Nanobody Replacements at the Surface of a Bacterial Galactosyldiacylglycerol Synthase

The target is a bacterial galactosyldiacylglycerol synthase, possibly a single domain of it: MITLREKDSGKLIGSITESDLKILIDALEEESSTDQDYYVDAATLDKIQEDTPYAVNTVTLLRAALGSNEGIDIVWSRG

The starting nanobody, numbered sequentially and serving as the first lead, is: QVQLQESGGGLVQAGGSLRLSCAASGNSDDLYLLGWYRQAPGKEREFVAAIADTRNTYYADSVKGRFTISRDNAKNTVYLQMNSLKPEDTAVYYCASLVWLYWGQGTQVTVSS

Computed backbone of the complex, before any changes:
């Protein structure tokens, strides 16, 4: 079980599977070659949903966390 | 820690309406994104709708325009208004917290033609 939080506030986003974490990281690394922060925006979520329709739970969770913001920085931890 | 109790299921004819309720309790951080999943016999559980504590809503394409999700934040109660019901909506409907993917016990909805 992987826990997602907003980087700056520490606000709980929710939990995702290890396989969904890999999908998320792979999508984010394709968009950033040098950053260590995980930045998520609507375009990233749209791409993930299009490429992996079965990840709807993770996408919905992150859309709710994103809200009306242009993007959010996220961190993850195990357990 | 999260408790979810569904009610309002039943038998209805096609074209009819039902309203499901879900009483949720637990840590408020675990309840900010509540919703509904459903599982028809022989099928995988599928996402139906979710609503955030900000009242932003999210719907599966198969139910958009027919189902409306709402919530009462003071009571931590979520409602699913289901209109224009079809036989393919027949399923057990589960209330869920999407934060940790906790589910309730489910309530049966049966839509007859």
């Amino acid at each position: 079980m992987i826990t997602l939080r907003e980087k700056d506030s520490g606000k709980l986003i929710g939990s995702i599977t290890e396989s969904d974490l890999k999908i998320l990281i792979d999508a984010l690394e394709e968009e950033s070659s040098t950053d260590q922060d995980y930045y998520v925006d609507a375009a990233t979520l749209d791409k993930i949903q299009e490429d992996t329709p079965y990840a709807v739970n993770t996408v919905t969770l992150l859309r709710a966390a994103l809200g009306s913001n242009e993007g959010i920085d996220i961190v993850w931890s195990r357990g | 820690q999260v408790q979810l109790q569904e009610s309002g299921g039943g038998l209805v004819q096609a074209g009819g309406s039902l309203r499901l309720s879900c009483a949720a309790s637990g840590n408020s951080d675990d309840l900010y994104l509540l919703g509904w999943y459903r599982q028809a016999p022989g099928k995988e559980r599928e996402f139906v709708a979710a609503i955030a504590d900000t009242r932003n809503t999210y719907y599966a394409d198969s139910v958009k325009g027919r189902f409306t999700i709402s919530r009462d934040n003071a009571k931590n109660t979520v409602y699913l208004q289901m209109n224009s019901l079809k036989p393919e909506d027949t399923a057990v409907y589960y209330c869920a917290s999407l934060v940790w993917l906790y589910w309730g016990q489910g309530t049966q909805v049966t839509v007859s033609s």

All structures and binding effects described here are computed, not measured.

The candidate with nanobody Tyr58 changed to Leu will presumably bind far more weakly than the current lead. Tyr58, in CDR2, rests against Thr60, Arg63 and Ala64 of a target helix, whereas the leucine variant cannot be placed reliably. The smaller side chain probably fails to cover this patch.

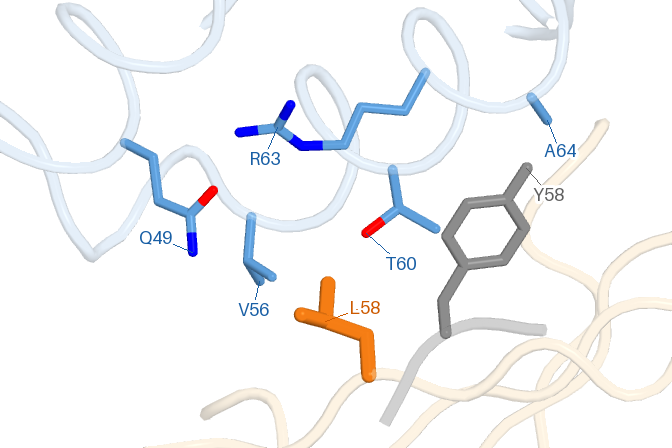
Tyr58 to Leu near target Thr60, Arg63 and Ala64, with the old side chain gray, the new one orange and target residues blue. Throughout, dashed lines are the polar contacts of just the one model drawn; only those that persist from model to model count as bonds in the text.

With Trp100 to Thr in CDR3, predicted binding stays about level. The tryptophan lies against target Met1, Leu12 and Ser15, and threonine makes no lasting contact. However, the nanobody's Leu101 now meets target Ser15 and Ile16, which may compensate. The lead keeps Trp100.

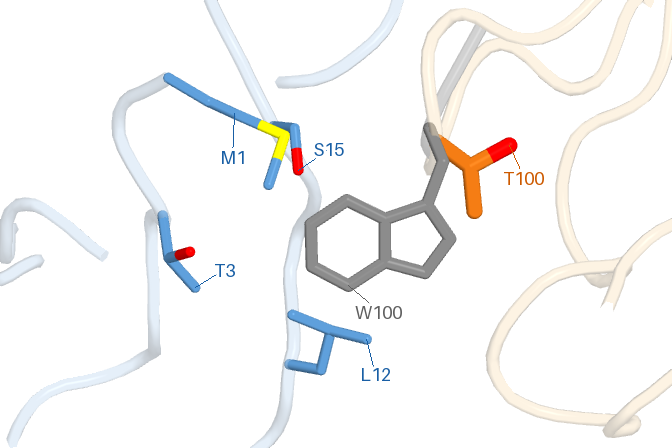
Trp100 to Thr near target Met1, Leu12 and Ser15.

The binder bearing Tyr32 to Lys and Leu98 to Phe is predicted to stick far worse than the current lead. Tyr32, in CDR1, touches target Ile13 and hydrogen-bonds to its backbone, while Leu98, in CDR3, touches target Thr60. No dependable binding arrangement emerges, and either the lost ring at 32 or the added bulk at 98 could be responsible.

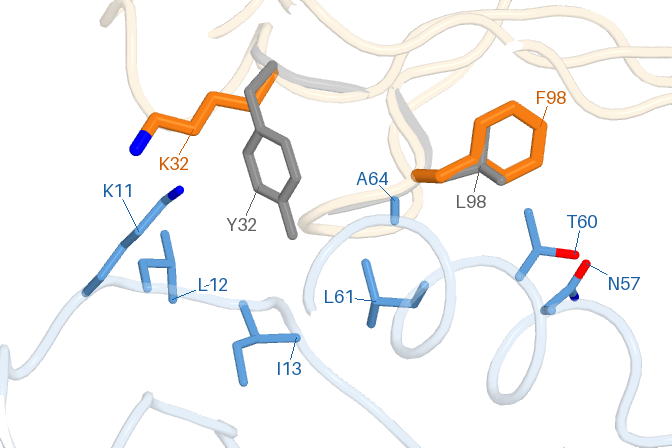
Tyr32 to Lys and Leu98 to Phe, overlaid on the earlier pose, near target Ile13 and Thr60.

Due to Ala50 to Tyr and Trp100 to Met, the modelled interaction is severely undermined. Ala50, in CDR2, only grazes target Thr60, and the candidate has no clear position on the target. Since position 100 tolerates threonine, crowding by Tyr50 is a plausible but untested cause.

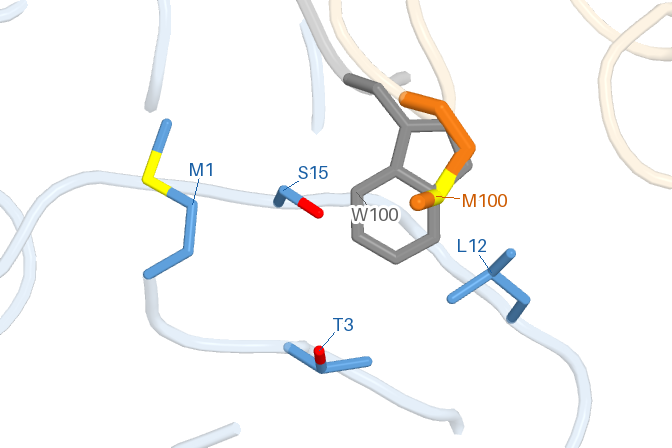
Trp100 to Met near target Met1, Leu12 and Ser15.

Combining Leu33 to Tyr with Tyr58 to His is a large predicted loss for binding. Leu33, in CDR1, sits against target Thr60, Leu61 and Ala64, so both replacements alter residues facing the same helix. The new contacts are uncertain, but a bulkier group at 33 and a smaller, more polar ring at 58 could each spoil the fit.

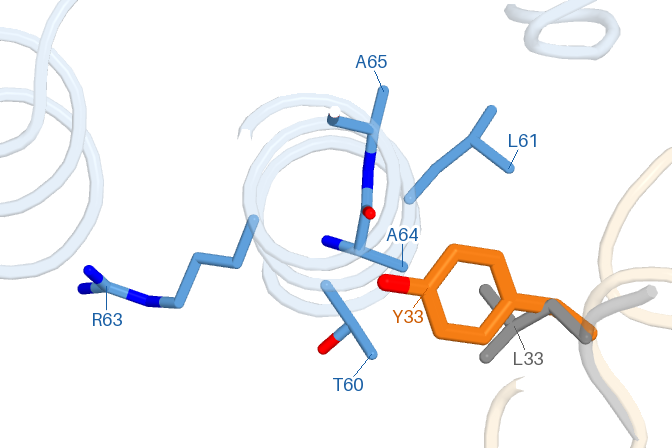
Leu33 to Tyr, overlaid on the earlier pose, near target Thr60, Leu61 and Ala64.

The Ala50 to Asn and Leu101 to Tyr candidate, set against the current lead, is a much weaker binder in the calculations. The original residues only brush target Thr60 and Asn57, respectively, so lost contacts hardly explain the result. The larger side chains may lack room, although the predicted complex is too uncertain to tell.

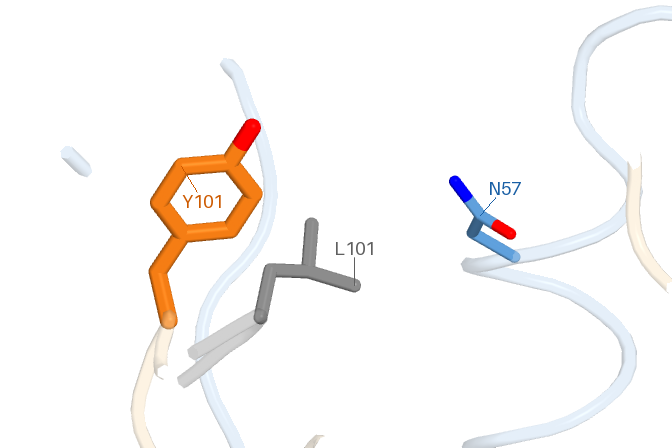
Leu101 to Tyr, overlaid on the earlier pose, near target Asn57.

The Tyr32 to Arg and Leu98 to His candidate will presumably show far weaker binding than the current lead. Again, no reliable arrangement succeeds the contacts with target Ile13 and Thr60. Both candidates with a positive charge at 32 fare poorly, but both also alter Leu98, so the effects cannot be separated.

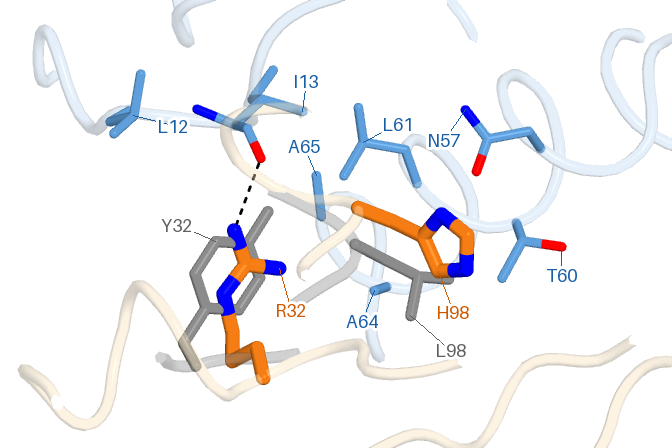
Tyr32 to Arg and Leu98 to His near target Ile13 and Thr60.

With Asp29 to Glu and Leu101 to Gln in place, predicted binding rises. In CDR1, Asp29 scarcely reaches target Leu12, whereas glutamate, one carbon longer, rests against it. In CDR3, the amide-bearing Gln101 exchanges a marginal contact with target Asn57 for a hydrogen bond to the backbone of Ser15. Either may help, and both pass into the new lead.

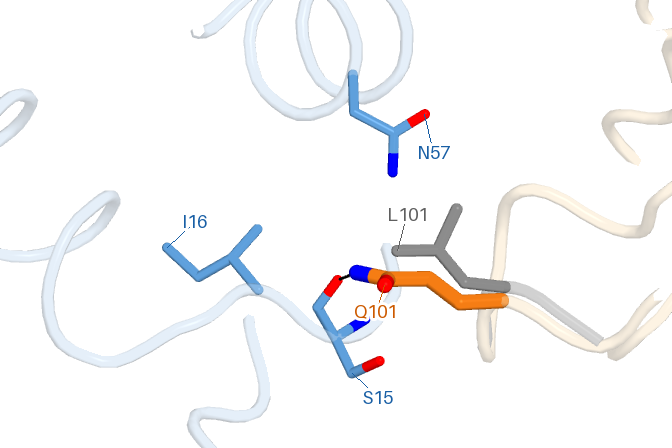
Leu101 to Gln near target Ser15, Ile16 and Asn57.

The binder bearing Tyr58 to Lys and Val99 to Leu is expected to hold the target far less well than the current lead. Val99, in CDR3, touches target Leu12 and hydrogen-bonds through its backbone to Ser15, on a target strand. The candidate finds no convincing placement. Lysine may be repelled by target Arg63, and leucine lacks valine's strand-favoring branch next to the backbone.

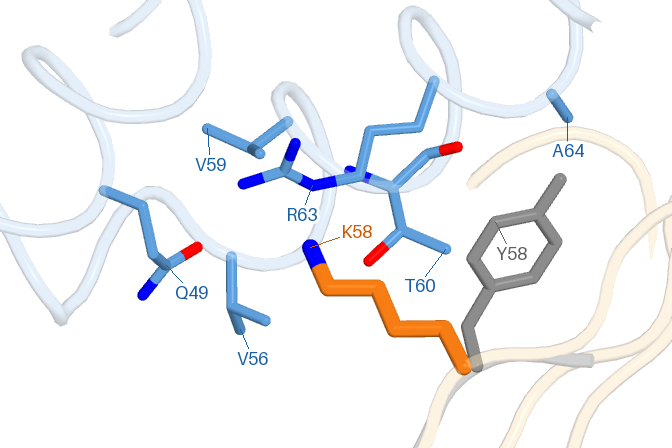
Tyr58 to Lys, overlaid on the earlier pose, near target Thr60, Arg63 and Ala64.

Due to Tyr58 to Leu and Trp100 to Ile, the predicted interaction is greatly weakened. The original rings meet the target helix and the Leu12 region, respectively, and without them the complex is poorly defined. Leu58 alone has a similar effect, so this result says little about Ile100.

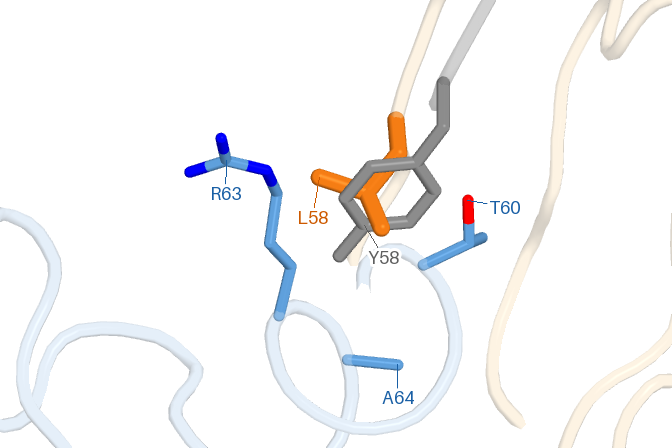
Tyr58 to Leu near target Thr60, Arg63 and Ala64.

Leu33 to Pro is a major loss for computed binding. Proline keeps target Leu61 and Ala64 but loses Thr60. The nanobody's Tyr32 also loses its packing and hydrogen bond at target Ile13, and its framework Phe47 leaves Thr60. A new contact between Leu98 and target Leu61 does not make up for this. Proline's constrained backbone probably distorts CDR1.

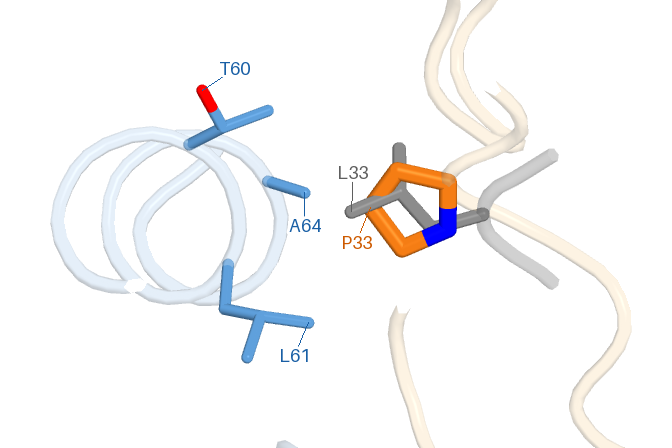
Leu33 to Pro near target Thr60, Leu61 and Ala64.

The Tyr58 to Trp and Leu98 to Asp candidate, set against the current lead, is predicted to be a far weaker binder. Both original residues touch target Thr60, and the variant has no trustworthy placement. Tryptophan may be too large, or aspartate may put a poorly solvated charge where leucine offered a nonpolar surface.

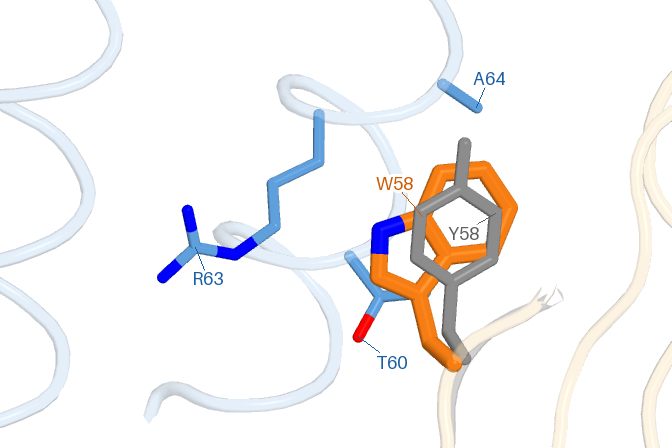
Tyr58 to Trp, overlaid on the earlier pose, near target Thr60, Arg63 and Ala64.

The Tyr32 to His and Leu33 to Val candidate will presumably bind about as well as the current lead. His32 keeps both interactions with target Ile13 and adds a hydrogen bond to the Leu12 backbone. The shorter Val33 retains target Leu61 but loses Thr60 and Ala64. Gain and loss may cancel, and neither replacement is kept.

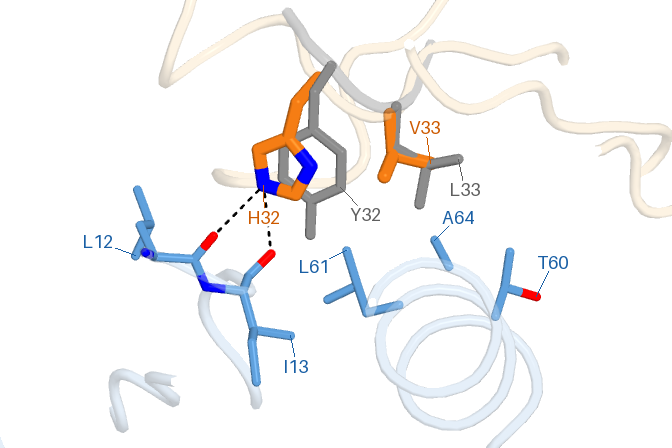
Tyr32 to His and Leu33 to Val near target Leu12, Ile13 and Leu61.

With Tyr58 to Phe and Val99 to Phe in place, predicted binding falls sharply. The new contacts cannot be established. Position 58 loses only a hydroxyl, while position 99 gains a whole ring beside its backbone bond to target Ser15. Crowding at 99 is plausible, though the hydroxyl may also matter.

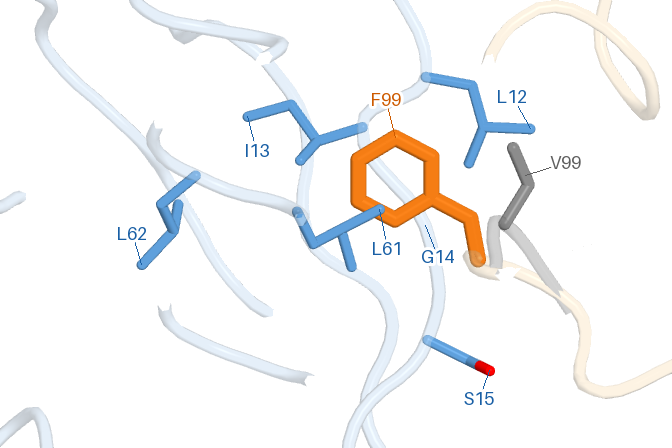
Val99 to Phe, overlaid on the earlier pose, near target Leu12 through Ser15.

The binder bearing Glu29 back to Asp and Val99 to Pro sticks far worse than the current lead in the model. Both original residues touch target Leu12, and the candidate's position is unresolved. Earlier leads tolerate Asp29, which points tentatively to proline: it has no backbone NH to donate in pairing with the strand at target Ser15.

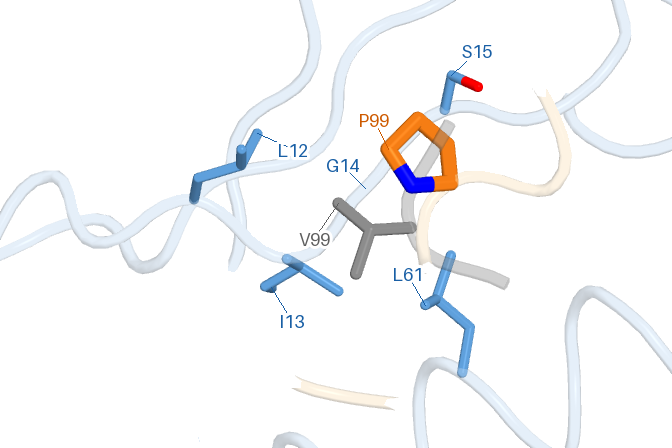
Val99 to Pro, overlaid on the earlier pose, near target Leu12 through Ser15.

Due to Tyr32 to Trp, the predicted interaction is reinforced. Tryptophan preserves both interactions with target Ile13, adds a hydrogen bond to the Leu12 backbone, and reaches Ala64 and Ala65. Its broad ring thus bridges strand and helix, which apparently outweighs the nanobody's Leu33 and Tyr58 losing touch with target Thr60. This candidate becomes the lead.

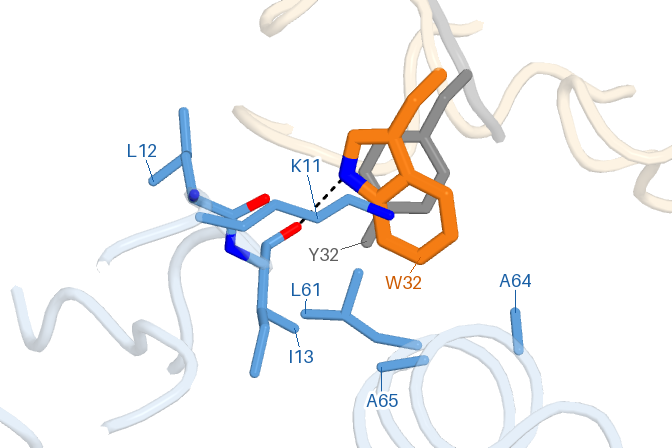
Tyr32 to Trp near target Leu12, Ile13, Ala64 and Ala65.

Pairing Tyr58 to Arg with Trp100 to Tyr is a large loss for predicted binding. Tyr100 keeps the contacts with target Met1, Leu12 and Ser15, but Arg58 loses Ala64 and touches only the like-charged Arg63. The nanobody's Val99 gains target Gly14 while giving up one hydrogen bond to Ser15. Position 58 is the likelier culprit, given its other results.

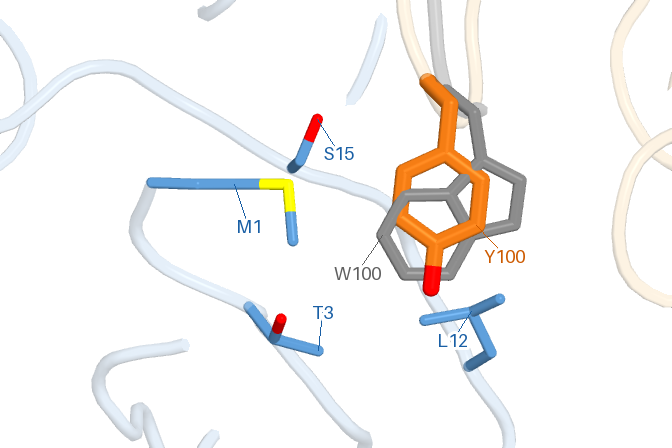
Trp100 to Tyr near target Met1, Leu12 and Ser15.

The Asp30 to Tyr and Trp100 to Ile candidate, set against the current lead, is a stronger predicted binder. In CDR1, Asp30 hardly meets target Leu12, whereas tyrosine lays a ring against this nonpolar side chain. Ile100 makes no persistent contact, and Val99 loses one hydrogen bond to target Ser15. The contacts suggest that Tyr30 supplies the gain, but it is not tested alone. Both replacements are kept.

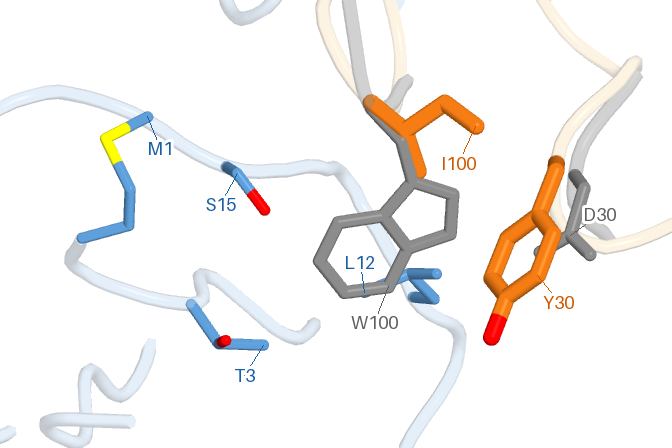
Asp30 to Tyr and Trp100 to Ile near target Met1, Leu12 and Ser15.

This candidate is the best overall, with a confidently modelled interface and far stronger predicted binding than the start. It carries Glu29, Tyr30, Trp32, Ile100 and Gln101: QVQLQESGGGLVQAGGSLRLSCAASGNSEYLWLLGWYRQAPGKEREFVAAIADTRNTYYADSVKGRFTISRDNAKNTVYLQMNSLKPEDTAVYYCASLVIQYWGQGTQVTVSS

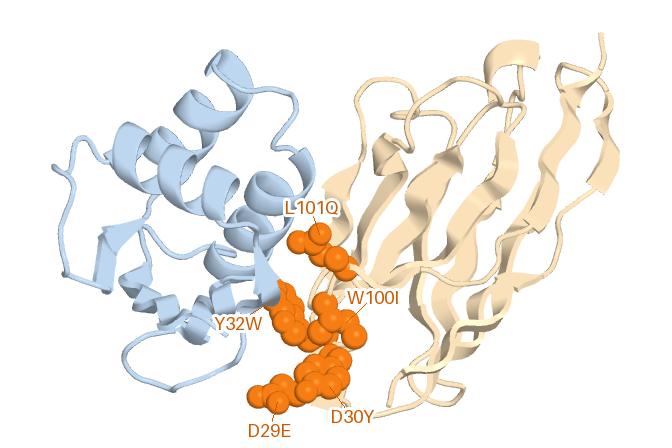
The final complex, with the target pale blue, the nanobody pale orange and side chains that differ from the start as orange spheres.

The predictions favor a binder that holds both the target's Lys11 to Ser15 segment and its Val56 to Ala65 helix. Nanobody position 32 suits a ring that can donate a hydrogen bond, with tryptophan spanning both surfaces. Glu29, Tyr30 and Val99 supply packing around target Leu12, while Val99 and Gln101 bond to the Ser15 backbone. Position 100 need not be large.

On the helix, the predictions favor keeping nanobody Tyr58, since every candidate replacing it fares far worse, along with the nonpolar Leu33 and Leu98. Framework Tyr37, which hydrogen-bonds to target Asn57, and Phe47, which covers Val56 and Thr60, complete this face but are never varied. Proline at 33 is disfavored. On the weaker evidence of paired replacements, so are positive charge at 32, larger residues at 50, aromatic or charged residues at 98, and proline or extra bulk at 99.